# Shaping a minibinder for an MmcQ/YjbR protein

The binder covers a surface of loops and nearby strands where aromatic side chains lie among charged and polar ones. This surface belongs to the target, an MmcQ/YjbR family DNA-binding protein from Lactobacillaceae.

Target sequence: MKIKDQVLEYIKTEYGEEITFPFKKFPEDGVFRHSDHGKWFALIMTISADKIGLDSNEKLDILDVKVDPEILGSLRKDEGFYPGYHMNKDYWITIVLDSTVSLDKITPLIDMSFELTK

Starting binder, 92 residues: MNLLERIWEKKKKLTDRAAYIAVAQFFDENGISKEQAKTESMEDLLDKISIEIIEDAIFILEEVAEKNPKQRKIVEELLKLFRKVLEEKKKQ

A model of the two together, with the target as the first chain:
């Protein structure tokens, strides 16, 4: 099972939330939102690797989550983490979903995003 | 048209992915539908809007205006509208 599928399953199992695709112009861009009030807590997108500064046209799945601003600087130093793509970079981080970052490192950040957007 | 109707109409013309998502996030997270933007008073609409979400939209749109010359004009028009919304919200 690909890491992306494990992320989708984690969020469904843990929070009962399923990905939605609210953009007519960008129908493959997915959003997880709190079903009770509508705030977004995660985005799943497929991008060309050059969009996050890599020297490649390879398509990558990415996860955007909101994190504590105090840990953004340290997270960005780790392999597989990038400034929040298409989101406010002061609060959001991008994680490449190619198994560089293990699920065990991803799920606490998803949990943090869920709590910060409550 | 009020400020939010004008923003909604300009969203239709966006082709930049980041700008489109930023405007969509603004409406979606504030719980403002197209019909509400059209029919509700500006006072009631401002009550639904947080300063944080306005500032997030402005942050992203400023980056798009810098990096995407094809969309710069419409994004700068959007920025003027969002900055006016911020001014109105702060007066409450």

Binder helix 2 lies across target F23, F26, W40 and H86, while helix 5 meets the target loop around M87 and N88. All structures and binding outcomes here are computed predictions, with no measurements behind them. Each candidate adds mutations to the parent, the best binder so far, and they carry forward only if it becomes the new parent.

## Helix 2 and the aromatic patch

What do Q25M/E52M do to the starting binder?

Prediction: The pair is inferior by the score. On helix 2, methionine keeps Q25's contact with target W40 and adds M87. On helix 5, E52 loses its salt bridge to target K66. The added nonpolar contact may not repay the loss of polar groups, but neither mutation is tested alone.

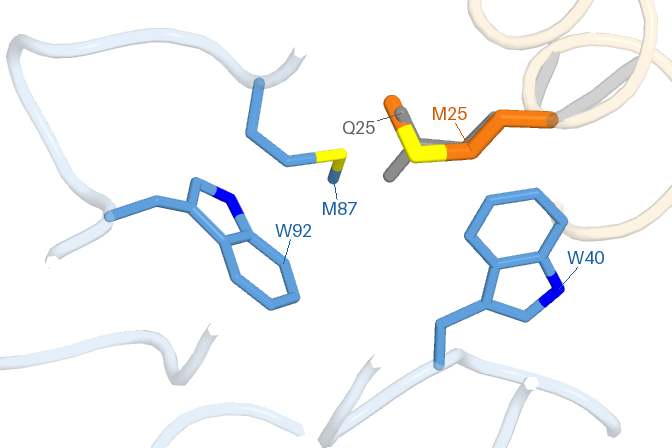
Q25M beside target W40, M87 and W92, with the old side chain gray, the new one orange and target residues blue. These views use one predicted model apiece and draw its polar contacts as dashes; the text goes by what most predictions agree on, which may be fewer bonds.

How does D28S/D56Q fare?

Prediction: The calculation strongly disfavors it. In the parent, D28 on helix 2 forms a salt bridge with target R33 and a hydrogen bond with W40, while D56 on helix 5 hydrogen-bonds to target N88. The candidate cannot be placed reliably, perhaps because those links depend on aspartate's charge and reach.

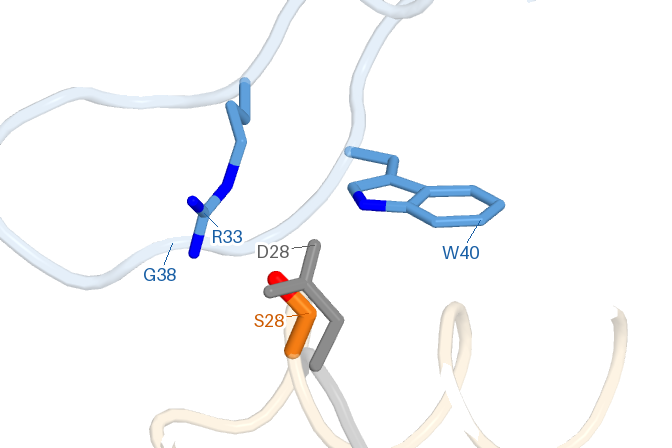
D28S laid onto the parent's pose, with target R33, G38 and W40.

What happens with A24Q?

Prediction: It is predicted to impair binding greatly. The alanine, on helix 2, rests against target F23. With glutamine in this parent, no dependable binding arrangement emerges, so there are no new contacts to explain the result.

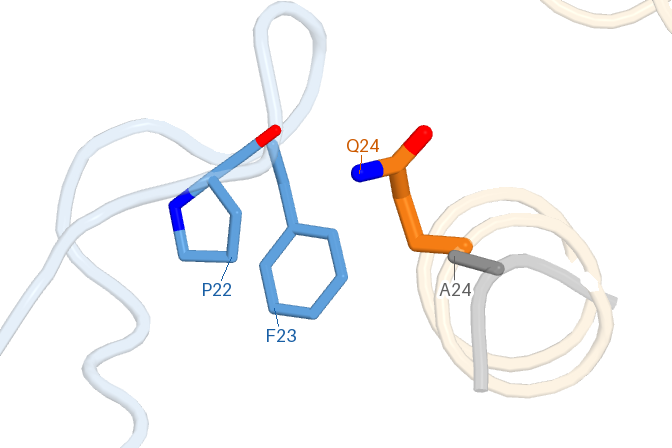
A24Q superimposed on the parent's pose, near target P22 and F23.

## The edge at target K25 and F26

Does K13R/D16Y help or hurt?

Prediction: This candidate is far inferior by the score. K13 on helix 1 only grazes target K25, and D16 in the following binder loop has no lasting partner on the target. Even so, the candidate's placement becomes uncertain, which those sparse contacts do not explain.

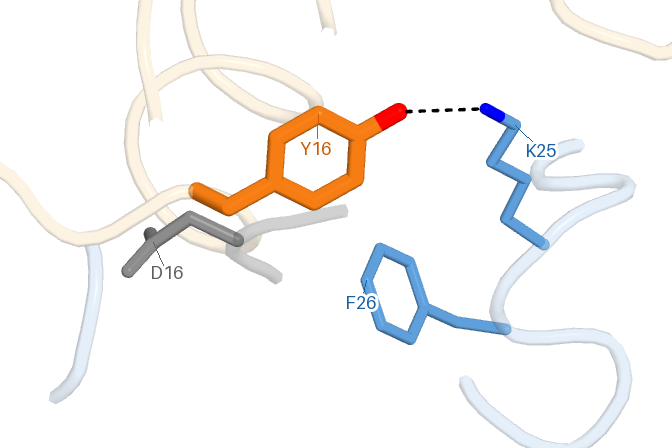
D16Y with target K25 and F26.

What follows from the charge reversals K12E/K84E?

Prediction: They are predicted to improve binding, and this candidate becomes the parent. Position 12 on helix 1 keeps its backbone hydrogen bond to target K25, and position 84 on helix 6 makes no consistent contact before or after. A more negative binder may suit this lysine-rich surface, though the direct contacts offer no explanation.

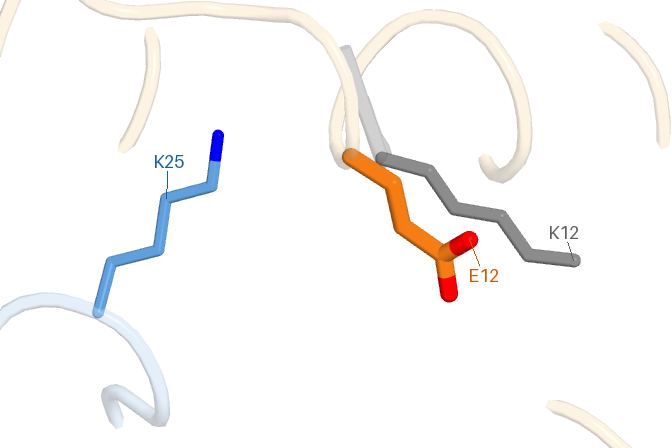
K12E next to target K25.

How does R17W/Y20M, on helix 2, compare with the new parent?

Prediction: It is heavily disfavored by the calculation. Tryptophan still touches target F26 and H86 but cannot reproduce arginine's salt bridge to target D29. Methionine gives up Y20's contact with target F23 and its hydrogen bond to the K24 backbone. Binder E12 also loses its bond to target K25, so the cost plausibly comes from loosening this whole edge.

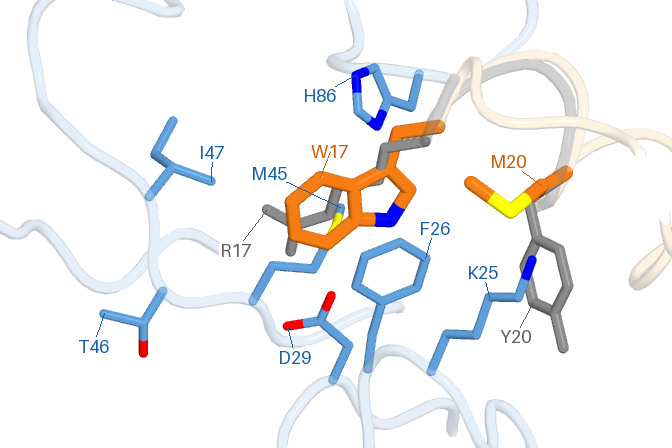
R17W/Y20M among target K25, F26, D29, M45, T46, I47 and H86.

## The center around target H86 and W40

What is the effect of A18M/E52K?

Prediction: By the score, it is inferior to the parent. M18 on helix 2 stays against target H86 and adds a backbone hydrogen bond to it, while binder R17 gains one to the target T46 backbone. K52 leans on target Y91 but forfeits glutamate's salt bridges to target K39 and K66. Either bulk at 18 or positive charge near those lysines could be responsible.

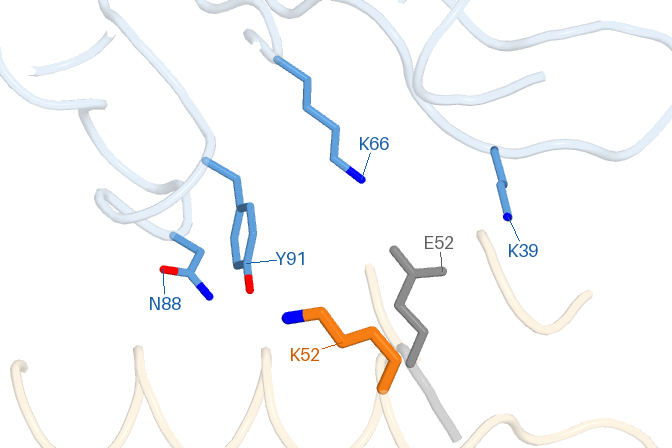
E52K with target K39, K66, N88 and Y91.

What about A18Y alone?

Prediction: A large impairment of binding is predicted. Tyrosine retains the contact with target H86, reaches M87 and hydrogen-bonds to that residue's backbone. These gains do not account for the result. One inference is that a ring in place of alanine's methyl group disturbs how helix 2 sits.

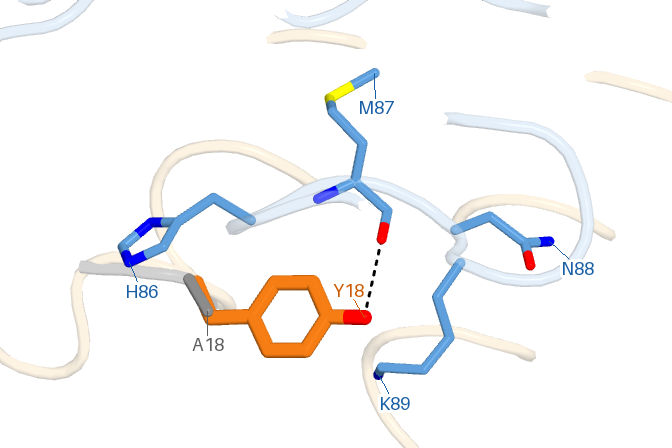
A18Y beside target H86, M87, N88 and K89.

How does the interface respond to Q25K/E63K?

Prediction: The calculation disfavors the pair. The lysine at binder position 25 touches target M87 as well as W40, while position 63 on helix 5 loses its faint contact with target K89. Along that helix, binder E52, D56 and F59 lose links to target K66, N88 and D90, respectively. Added positive charge may unsettle helix 5 against a surface already bearing lysines.

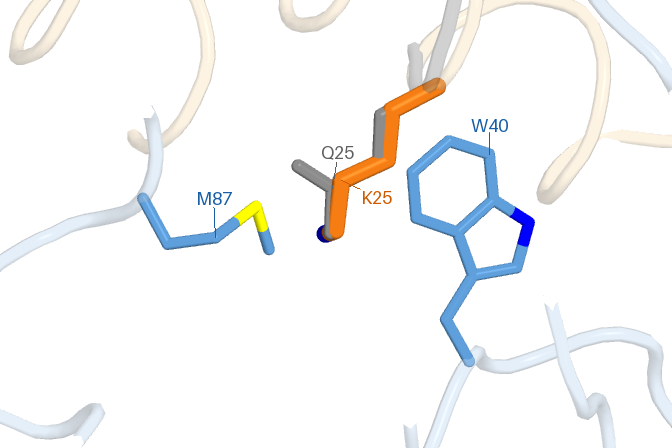
Q25K with target W40 and M87.

What comes of I21W/E29Y, two aromatic mutations on helix 2?

Prediction: The candidate is markedly inferior by the score. I21 sits among target F23, W40 and H86, and tryptophan extends further to target D29, V31, L43, M45 and M87. Meanwhile, binder Y29 retains only target K39, losing glutamate's contacts with G38 and W40, including a hydrogen bond to the W40 backbone. Crowding at 21, the missing bond, or both may outweigh the wider contact.

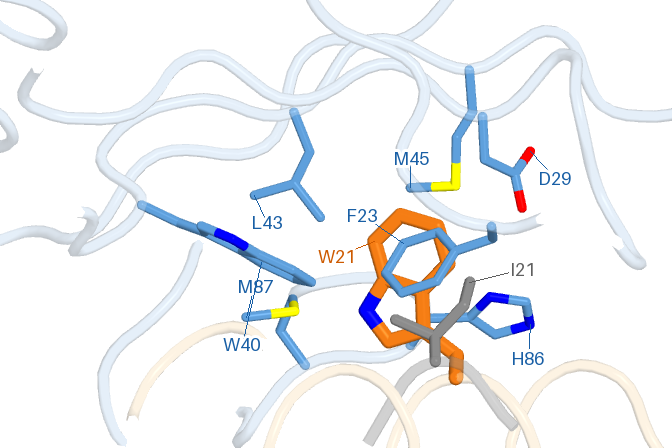
I21W among target F23, D29, W40, L43, M45, H86 and M87.

Where does A18H stand?

Prediction: It is predicted to impair binding severely. Histidine adds a contact with target Y85, and both it and binder R17 hydrogen-bond to target H86. However, binder D56 loses its bond to target N88, and F59 parts from target D90. As with tyrosine, a larger residue here seems to win local contacts at the expense of overall fit.

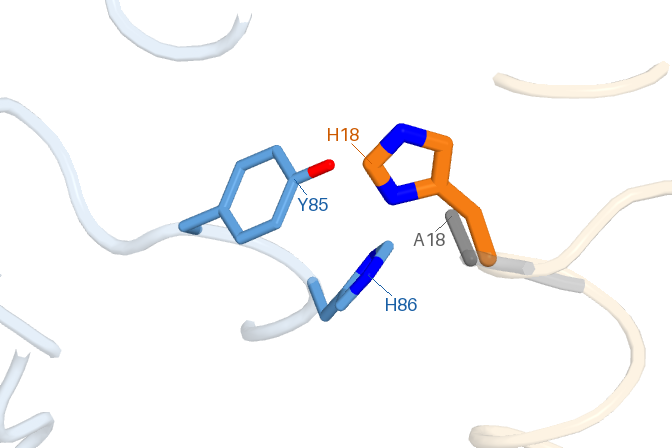
A18H next to target Y85 and H86.

## Helices 2 and 5 across the site

What does Y20V/E52W change?

Prediction: The score is essentially level, and the parent stays. Valine keeps target F26 but lets go of F23, K24 and K25. Tryptophan merely brushes target K66, replacing the salt bridges to K39 and K66. Binder R17 gains a hydrogen bond to the target T46 backbone, which may compensate. Neither Y20 nor E52 appears indispensable.

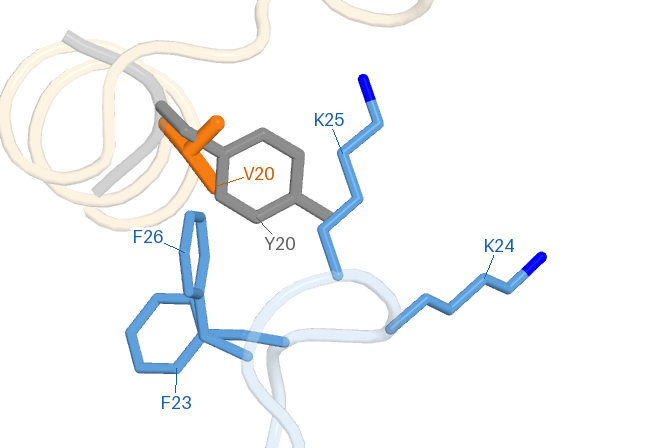
Y20V with target F23, K24, K25 and F26.

How does E52F/I60H, on helix 5, turn out?

Prediction: It is strongly disfavored by the calculation. In the parent, I60 lies against target M87 and N88, and E52 pairs with target lysines. The candidate has no trustworthy bound model. Since an aromatic residue at 52 is tolerated alongside Y20V, suspicion falls on the more polar histidine beside target M87, though it is not tested separately.

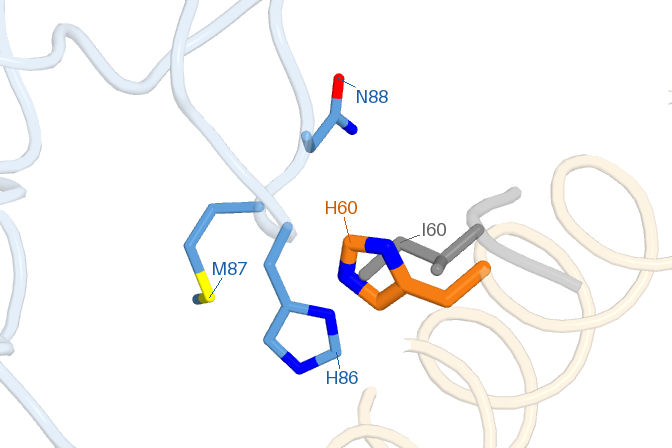
I60H near target H86, M87 and N88.

What results from E12A/F59V?

Prediction: This candidate is superior by the score and takes over as parent. A12 preserves the backbone hydrogen bond to target K25, as lysine and glutamate do. On helix 5, valine keeps phenylalanine's contact with target N88 but not D90, and binder E52 loses its salt bridge to target K39. The contacts do not explain the gain or assign it to either mutation.

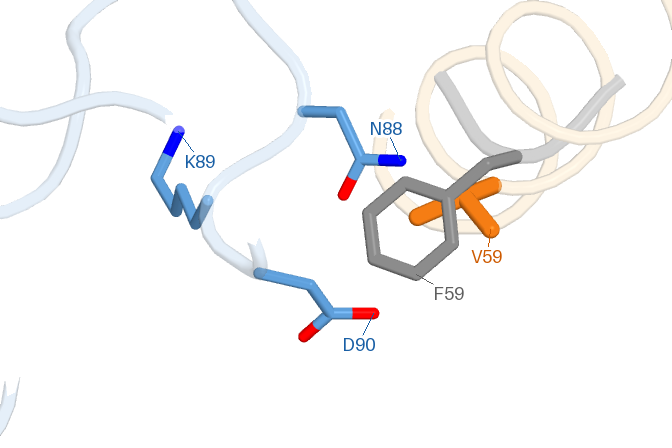
F59V beside target N88, K89 and D90.

How does A18L/Q25T perform in this parent?

Prediction: Binding is predicted to be greatly impaired. The parent's A18 and Q25 touch target H86 and W40, respectively, but the candidate's position on the target is unresolved. Trouble from leucine would fit the other enlargements at 18, although the shorter, branched threonine may also serve target W40 poorly.

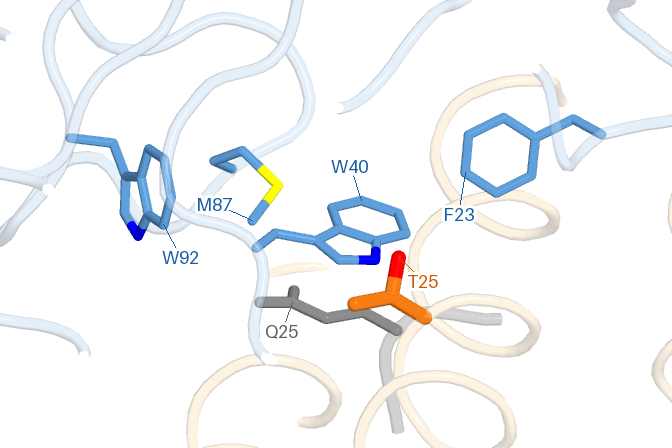
Q25T with target F23, W40, M87 and W92.

What does A24Q do in the current parent?

Prediction: The calculation favors it, making this the new parent. Glutamine keeps alanine's contact with target F23 and extends to P22 and W40, while binder D28 settles against target R33. The longer side chain plausibly covers more of the aromatic patch. The same mutation is strongly disfavored in the starting binder, so its effect depends on the background, which now includes A12, V59 and E84.

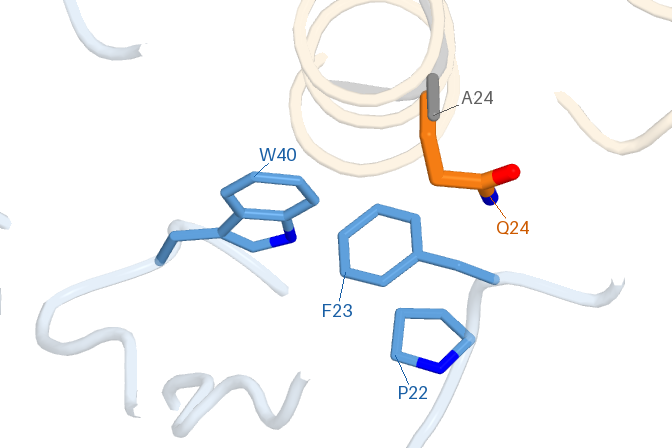
A24Q with target P22, F23 and W40.

What is the outcome of E29L/I60D?

Prediction: By the score, it is far inferior. In the parent, E29 lies along target K39 and W40 and hydrogen-bonds to the W40 backbone, while I60 meets target M87 and N88. No reliable complex emerges for the candidate. Leucine's side chain cannot form that bond, and aspartate puts charge at a largely nonpolar contact, so either could contribute.

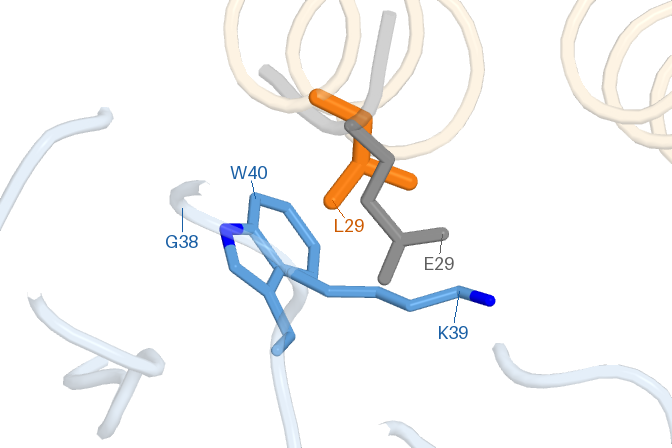
E29L near target G38, K39 and W40.

## The whole interface

The best design carries K12A/A24Q/F59V/K84E relative to the start. It is far superior to the starting binder by the score, and its interface is predicted with confidence.

Final sequence: MNLLERIWEKKAKLTDRAAYIAVQQFFDENGISKEQAKTESMEDLLDKISIEIIEDAIVILEEVAEKNPKQRKIVEELLKLFREVLEEKKKQ

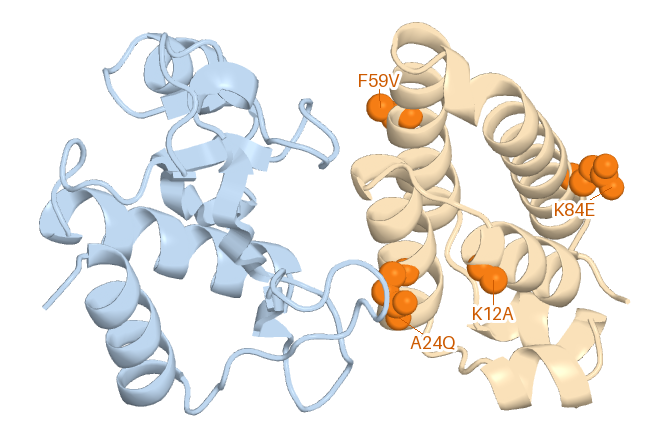
The final complex, with the target pale blue, the binder pale orange and side chains that differ from the start as orange spheres.

The predictions favor an interface carried by binder helix 2. Its middle calls for a small A18 against target H86, a moderately sized hydrophobic I21 among the aromatic rings, and Q25 beside target W40. Q24 extends that coverage, but is favored only in the later background. Around these, the favored designs keep charged side chains with specific partners: R17 for target D29, D28 for target R33 and W40, and E29 for the target W40 backbone.

On helix 5, they keep D56 hydrogen-bonded to target N88, nonpolar I60 against target M87, and E63 near target K89, with valine sufficient at 59. Binder positions 12, 20 and 52 show some latitude. Apart from positions 18 and 24, these preferences rest on paired mutations.

The calculations argue most directly against enlarging position 18. They also suggest avoiding extra bulk at 21, polar residues at 60, new lysines facing the target, and removal of the charged partners on helix 2, even when a mutation creates additional contacts.